# Substitutions in an antibody Fv modelled against flagellar protein FlbD

Target, FlbD from Actinomycetes: MITVTRLDSTRFAVNPDLIERIQESPDTTLHMVDGHVYVVREDMDAVIALVVDYRARVLGAAQALTSHAPAARTEV

Starting Fv: VH: QVQLTESGPGLVAPSQSLSITCTVSGFSLTTSEVHWVRQPPGKGLEWLVVILGDGNTEYNSALKSRLSISKDNSKSQVFLKMNSLQTDDTAMYYCARLYSKIYWGQGTTLTVSS VL: DIELTQSPATLSVTPGDSVSLSCRASQSIETQLHWYQQKSHESPRLLIKYARILVSGIPSRFSGSGSGTDFTLSINSVETEDFGMYFCQQDYGAQVTFGGGTKLEIK

Predicted starting complex, target first:
């Protein structure tokens, strides 16, 4: 989930996997795969950065889980 | 092309009211917000007020009793009114878009002087 | 109100120096901070949006960092055209606020 801000300052979480497209006309709109459209304060670059950061955190967390498993024995 | 253009009286006597207009193009006032921001000579920027696309407003709490914002969506105009002007209200007044993409008008000078 | 405190108030440098300007918020504003340059008799010019994103057309010697309450604008190798006022601005809350500014001047 990423957190974005409506023009009235209220915040909400959106699933970035369900964003079909981002448009600026000039306001930033998130067009969801189900047809909903949200207007947000974050511009396109900021939303993309949030999505990238979210995916980076997911990958980092997954890697941490595999680090708790015993490492494959290195053959000498 | 998004544009915001301020127009106002230039010079106003103390205790009078300010009325300034922001004329906009390149976006719709029915969906998009407009802010007013002022800057006294040689000083920093002071946010005054926003009007949202739906007509809801938020005011600078220190100035709220003297400020009023309204708009005419069909004329693409936003109006700022400020009552009980004093000499320290002398400033450059800007209208701006500050959410999503940021756009500033060129500003209009208000001088409050007897 | 979310207060933004900029420091230093004035920064005197020689062209070619690298500098950092500070903006501190009175509460967490996440990354909802923007940096402007303003020269005499001009409207503010946006440099950095959302703490770290360089605006198209702004020279790459400008960069931004920080999140939460502490933010920094950096200018790598100051040029003569960079002298002027610098402001931070937040839009996290219902009310927008600006920092008091940092004047970047020639030593």
């Amino acid at each position: 989930m990423i957190t974005v801000t409506r023009l009235d300052s209220t915040r909400f979480a959106v699933n970035p996997d369900l964003i079909e497209r981002i448009q600026e006309s000039p306001d930033t709109t998130l067009h969801m795969v189900d047809g909903h459209v949200y207007v947000v304060r974050e511009d396109m670059d900021a939303v993309i950065a949030l999505v990238v950061d979210y995916r980076a955190r997911v990958l980092g967390a997954a890697q941490a889980l595999t680090s708790h498993a015993p490492a494959a024995r290195t053959e000498v | 092309q998004v544009q915001l253009t301020e127009s106002g009286p230039g010079l106003v006597a103390p205790s009078q009211s300010l009325s300034i207009t922001c004329t906009v193009s390149g976006f719709s006032l029915t969906t998009s917000e407009v802010h007013w921001v002022r800057q006294p000579p040689g000083k920093g920027l002071e946010w005054l007020v926003v009007i949202l696309g739906d007509g809801n407003t938020e005011y600078n709490s220190a100035l709220k009793s003297r400020l009023s914002i309204s708009k005419d969506n069909s004329k693409s105009q936003v109006f700022l009114k400020m009552n009980s002007l004093q000499t320290d209200d002398t400033a450059m007044y800007y209208c701006a878009r500050l959410y999503s993409k940021i756009y500033w008008g060129q500003g209009t000078t208000l001088t409050v002087s007897s | 109100d979310i207060e933004l405190t900029q420091s230093p108030a004035t920064l005197s440098v020689t062209p070619g120096d690298s500098v950092s300007l500070s903006c501190r918020a009175s509460q967490s504003i996440e990354t909802q901070l923007h940096w402007y340059q303003q020269k005499s008799h001009e409207s503010p010019r946006l440099l950095i949006k959302y703490a770290r994103i360089l605006v198209s057309g702004i020279p790459s010697r400008f960069s931004g960092s920080g999140s939460g309450t502490d933010f920094t604008l950096s200018i790598n190798s100051v040029e003569t055209e960079d002298f002027g006022m610098y402001f931070c601005q937040q839009d996290y809350g219902a009310q927008v606020t600006f920092g008091g500014g940092t004047k970047l001047e020639i030593k």

The site spans strand residues T5, S9, R11, E24, T28 and V40, loop residues L7, D8, S25–D27 and R41–D43, and helical residues D45, A46, A49 and D53. Antibody residues are labelled heavy or light and numbered sequentially along each chain; unlabelled residues belong to FlbD.

All structures and binding effects here come from computation, not experiment. Each step is compared with the parent, the best design up to that point.

## 1. Heavy Y99Q and light R52K

Heavy Y99, in CDR-H3, packs against and hydrogen-bonds to R41, while light R52, in CDR-L2, forms a salt bridge with D53. The variant ranks far worse and yields no reliable pose. Lysine conserves the charge, so loss of the aromatic ring is the likelier cause.

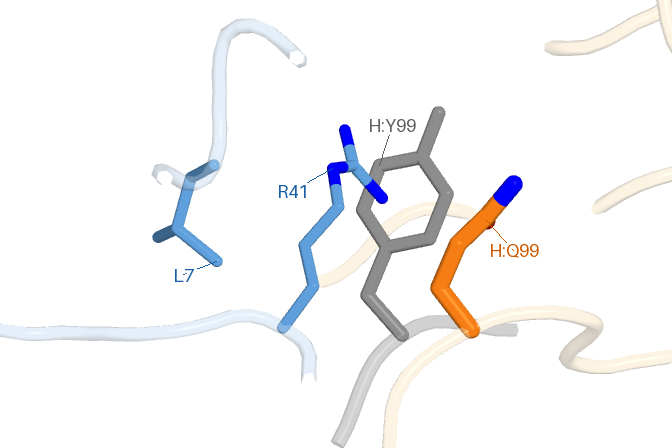
Heavy Y99Q beside L7 and R41, with the old side chain gray, the new one orange and target residues blue. Here and below, any dashes link polar atoms that lie close in one sampled model; a bond that most other predictions lack is treated as absent in the text.

## 2. Heavy L52R and light Y92F

Heavy L52, in CDR-H2, rests on D8, and light Y92, in CDR-L3, on R11. The pair is predicted to improve binding and is carried forward. Heavy R52 reaches L7 as well as D8, and light F92 stays against R11. Arginine's length may help, though neither substitution is isolated.

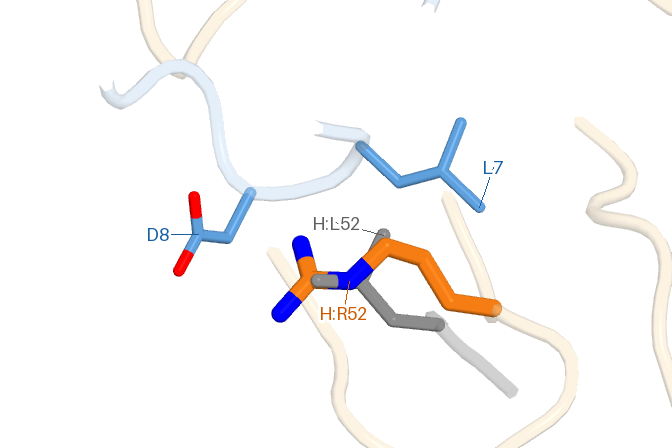
Heavy L52R with L7 and D8.

## 3. Heavy Y99W and heavy S100V

Beside the heavy Y99 contact with R41, heavy S100 hydrogen-bonds to T28 and the backbones of P26 and R41. The variant ranks lower. Both replacements pack against R41, but of the hydrogen bonds only the backbone link to R41 survives, and CDR-H1 loses contacts with P26 and D27. Valine's lack of a hydroxyl may contribute.

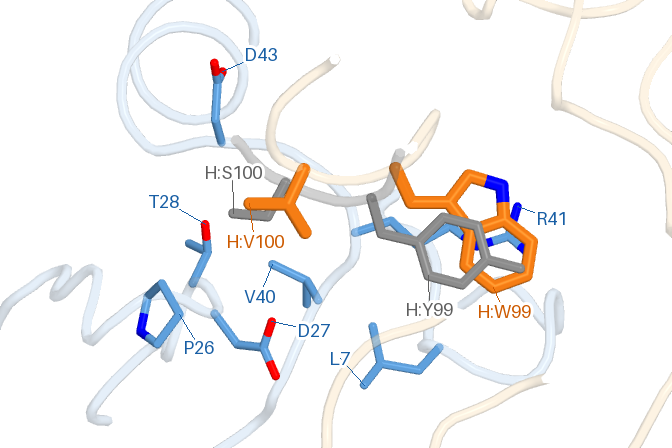
Heavy S100V and Y99W among L7, P26, D27, T28 and R41.

## 4. Heavy Y99H and heavy S100Y

The same residues, which hold R41, P26 and T28, are replaced. Binding is predicted to be much weaker. Heavy H99 packs on R41 and heavy Y100 bonds to D27, but light D91 and G93 lose their backbone bonds to R41. A ring in place of serine may crowd this region.

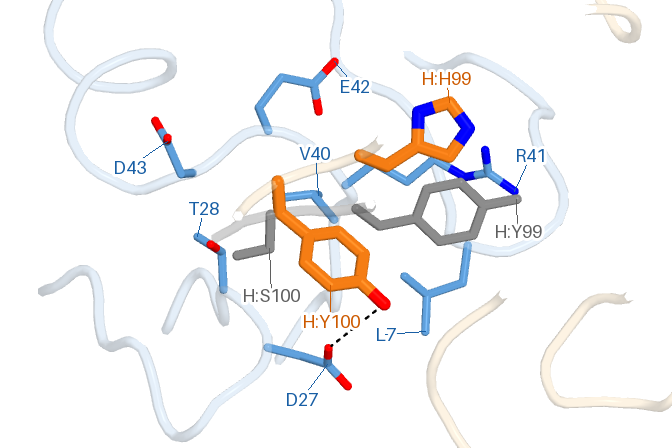
Heavy S100Y and Y99H near D27, T28, R41 and D43.

## 5. Heavy Y99E and light G93D

Heavy Y99 lies against R41, which light G93, in CDR-L3, bonds through its backbone. The variant is far inferior by the score, with no dependable pose. Acids might seem to suit arginine, but these remove both a ring and a flexible glycine, and add negative charge near an acid-rich surface.

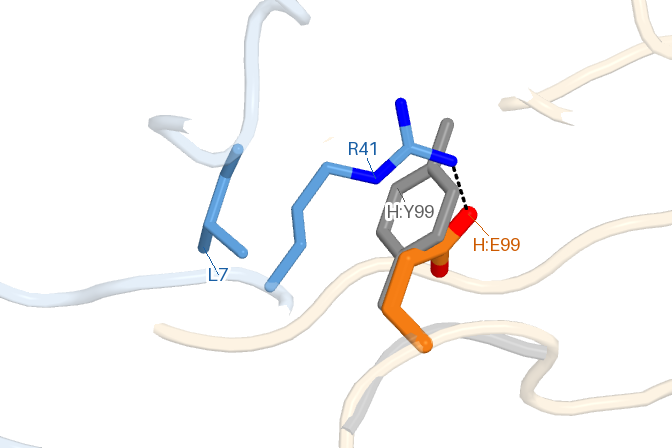
Heavy Y99E with L7 and R41.

## 6. Heavy R52F and heavy Y99W

Heavy R52 covers L7 and D8, and heavy Y99 contacts R41. These substitutions are predicted to impair binding severely. Heavy F52 only grazes L7, and heavy W99 packs on R41 without a hydrogen bond. Rigid, bulky rings may fit poorly here.

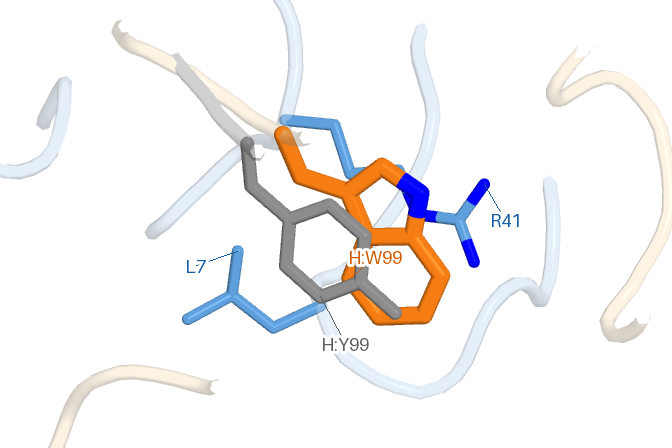
Heavy Y99W with L7 and R41.

## 7. Heavy S100R and light Y50E

Heavy S100 bonds to P26, T28 and R41; light Y50, in CDR-L2, bonds to the R41 backbone and packs against E42 and A46. The design ranks much lower and cannot be placed reliably. Arginine may be too large for the serine's space, and glutamate could repel E42.

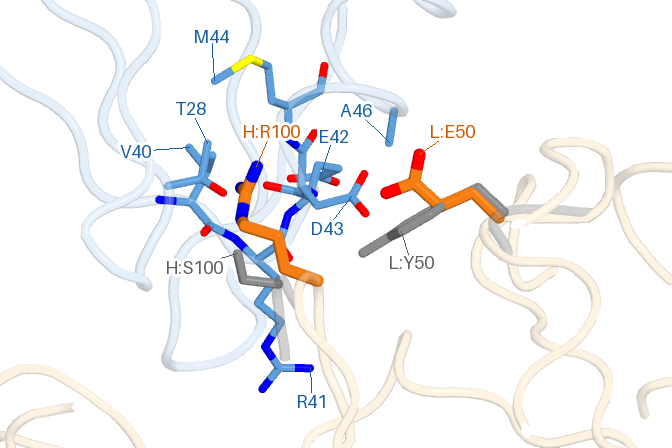
Heavy S100R and light Y50E laid onto the parent's pose, near T28, R41, E42 and A46.

## 8. Light I53K and light G93H

Light I53, in CDR-L2, lies on helical D45, A46 and A49, and light G93 bonds to R41. Predicted binding is far weaker, and no trustworthy pose emerges. Lysine may suit the alanine patch poorly, or histidine may not fit where glycine sat.

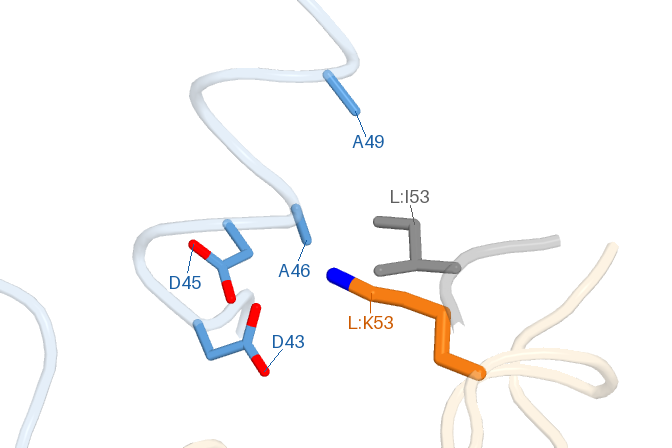
Light I53K beside D43, D45, A46 and A49.

## 9. Heavy K101S and light Q32K

Heavy K101, in CDR-H3, packs against E24 and pairs with its charge; light Q32, in CDR-L1, bonds to T5. The variant ranks worse. Light K32 keeps that bond and adds a salt bridge to E42, but heavy S101 touches P26 instead of E24, and light F92 leaves R11. The lost packing may outweigh the new charge pair.

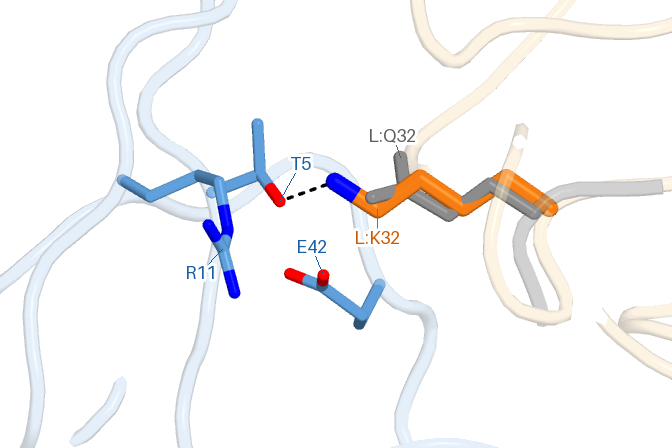
Light Q32K with T5, R11 and E42.

## 10. Heavy Y99E and light D91W

Both original residues engage R41, light D91 through a backbone hydrogen bond from CDR-L3. By the score this variant is greatly inferior, and its pose is uncertain. Losing the heavy Y99 ring is again a plausible cause, although tryptophan's bulk could also interfere.

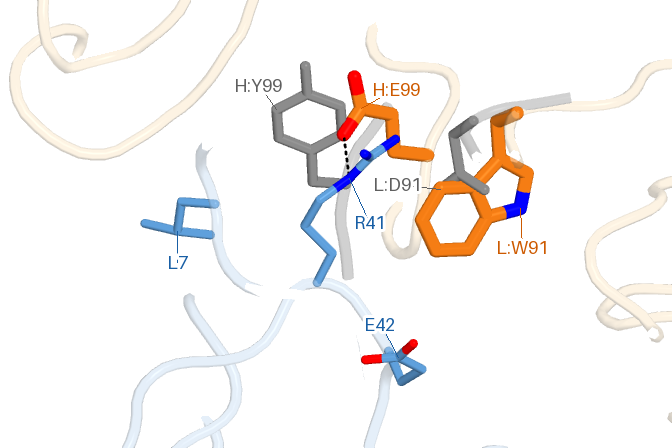
Heavy Y99E and light D91W near L7, R41 and E42.

## 11. Heavy G26S, light E30D and light I53L

Heavy G26, in CDR-H1, just brushes P26; light E30, in CDR-L1, pairs with R11; light I53 covers D45, A46 and A49. The combination ranks higher and becomes the parent. Heavy S26 makes no stable contact, light D30 keeps the salt bridge, and light L53 covers the alanines without D45. Heavy Y99 also gains L7. A subtly better fit is plausible, but no single substitution can be credited.

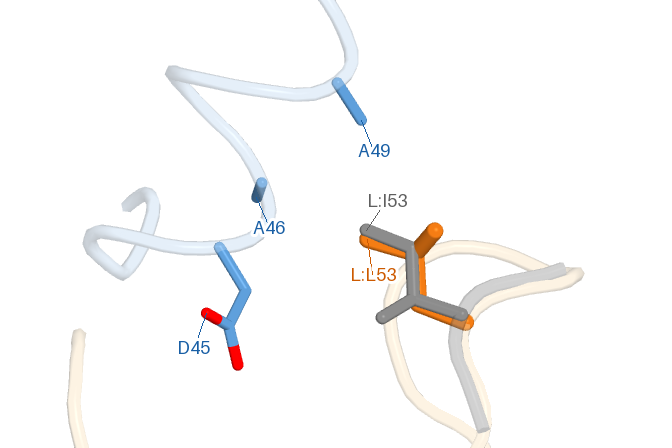
Light I53L against D45, A46 and A49.

## 12. Heavy S32N and heavy S100N

Heavy S32, in CDR-H1, bonds to D27, and heavy S100 to P26, T28 and R41. The pair is predicted to bind more weakly. Heavy N32 scarcely reaches D27, while heavy N100 keeps P26 and T28 but loses the R41 backbone bond. Polarity alone seems insufficient; small size probably matters too.

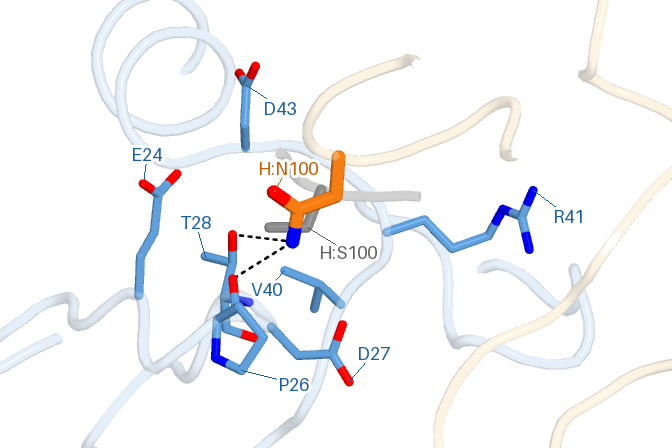
Heavy S100N among P26, D27, T28, R41 and D43.

## 13. Heavy Y99F and light D91L

Heavy Y99 packs on L7 and R41 and bonds to the latter, as does the light D91 backbone. The ranking is essentially unchanged, and the parent stays. Heavy F99 still packs on R41, and light L91 retains the backbone bond. Neither the hydroxyl nor the carboxylate appears essential in this combination.

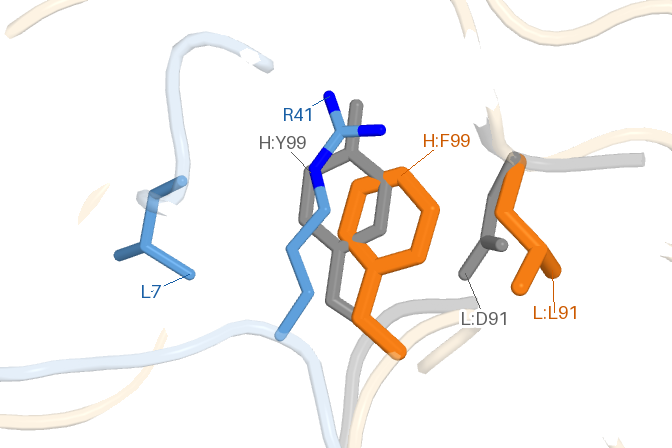
Heavy Y99F and light D91L with L7 and R41.

## 14. Heavy S32V and heavy K101M

Heavy S32 bonds to D27, and heavy K101 forms a salt bridge with E24. The variant ranks about level with the parent, which is retained. Heavy V32 packs against P26 and heavy M101 against E24, so nonpolar contact may offset the lost polar interactions.

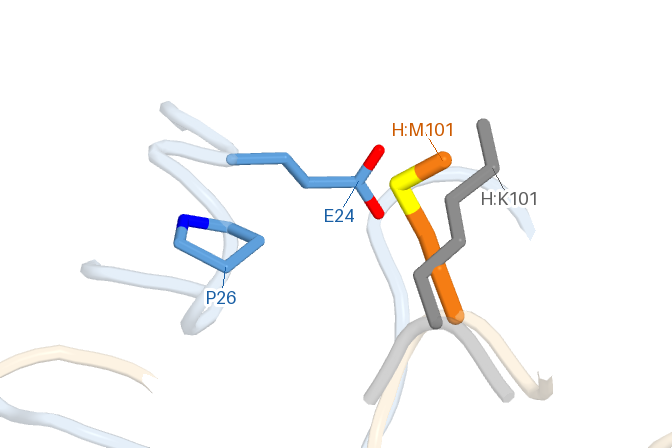
Heavy K101M with E24 and P26.

## 15. Heavy R52L and heavy Y99F

Heavy R52 spans L7 and D8, while heavy Y99 contacts L7 and R41. The result is inferior by the score. Heavy L52 touches only D8; heavy F99 keeps its packing but not its hydrogen bond. Since phenylalanine was tolerated in step 13, losing the arginine is the likelier cause.

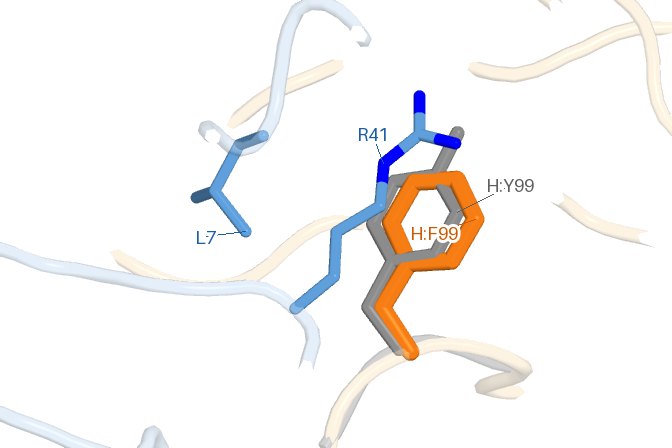
Heavy Y99F with L7 and R41.

## 16. Heavy S32G and heavy K101M

The heavy S32 bond to D27 and the heavy K101 salt bridge to E24 are again removed. This variant is predicted to bind more tightly and becomes the parent. Heavy M101 packs on E24 and P26. Heavy G32 makes only glancing contact, but neighbouring heavy T31 now packs on S25 and bonds to the S25 and D27 backbones. Only glycine versus valine separates this design from step 14, suggesting that removing the side chain lets CDR-H1 settle closer.

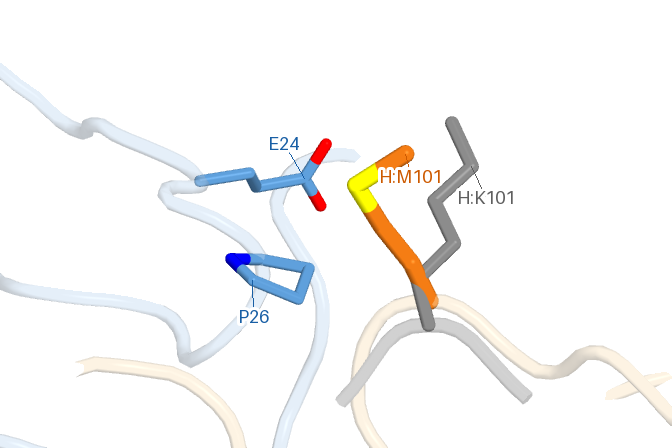
Heavy K101M with E24 and P26.

## 17. Light F92Y and light G93L

Light F92 rests on R11, and light G93 bonds to R41. The design ranks far lower. Light Y92 adds a backbone bond to R11, but light L93 loses the R41 bond, and the light D30 salt bridge to R11 disappears. Tyrosine was present at the start, so replacing glycine is the more probable cause.

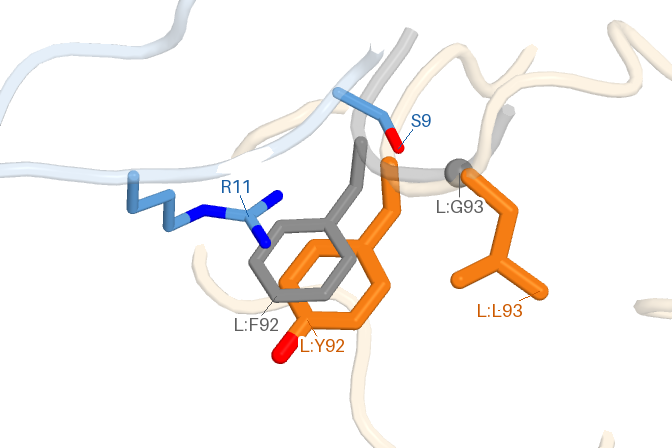
Light F92Y and G93L near S9 and R11.

## 18. Heavy F27M and heavy R52M

Heavy F27, in CDR-H1, packs against P26; heavy R52 packs on L7 and bonds to its backbone, despite lying near the like-charged R41. The substitutions are predicted to impair binding. Both methionines keep the packing, but the L7 bond is lost, as is the heavy T31 backbone bond to D27. Either loss could contribute.

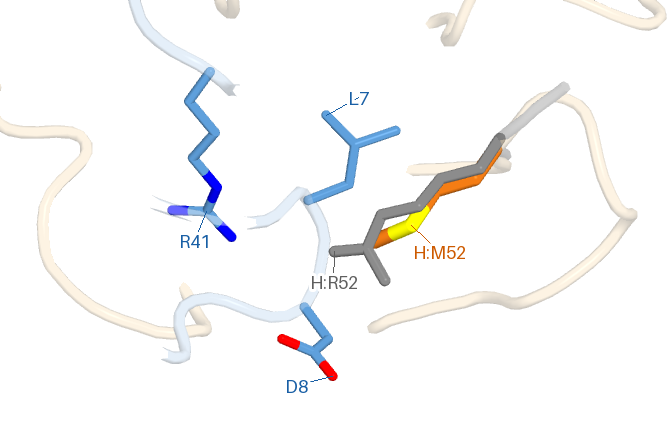
Heavy R52M with L7, D8 and R41.

## Final design and what the predictions favor

The best design comes from step 16 and carries heavy G26S, S32G, L52R and K101M with light E30D, I53L and Y92F. It ranks far better than the start, and its interface is predicted with confidence.

Final Fv: VH: QVQLTESGPGLVAPSQSLSITCTVSSFSLTTGEVHWVRQPPGKGLEWLVVIRGDGNTEYNSALKSRLSISKDNSKSQVFLKMNSLQTDDTAMYYCARLYSMIYWGQGTTLTVSS VL: DIELTQSPATLSVTPGDSVSLSCRASQSIDTQLHWYQQKSHESPRLLIKYARLLVSGIPSRFSGSGSGTDFTLSINSVETEDFGMYFCQQDFGAQVTFGGGTKLEIK

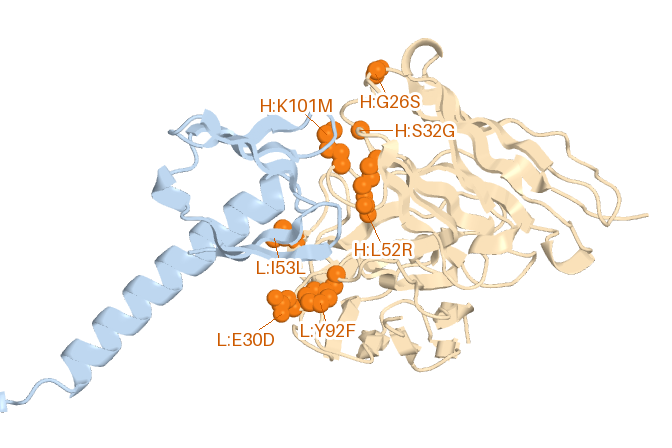
The final complex, with FlbD pale blue, the Fv pale orange and side chains that differ from the start as orange spheres.

The predictions favor a binder built around R41, with tyrosine or possibly phenylalanine at heavy 99, serine at heavy 100, glycine at light 93, and backbone bonding from light 91. Light Y50 bonds to the R41 backbone and covers E42 and A46.

Along E24–D27, they favor glycine at heavy 32, allowing heavy T31 to meet the target backbone, with heavy F27 and M101 packing on P26 and heavy R97 pairing with D27. Arginine is preferred at heavy 52, against L7. The light chain supplies an acid at 30 and a ring at 92 for R11, an aliphatic residue at 53 for A46 and A49, and basic K49 and R52 for D43, D45 and D53.

The changes to avoid are larger residues at heavy 100 or light 93, anything but a tyrosine-like ring at heavy 99, and hydrophobic replacements for heavy R52. Each was tried alongside another substitution, so these preferences remain inferences.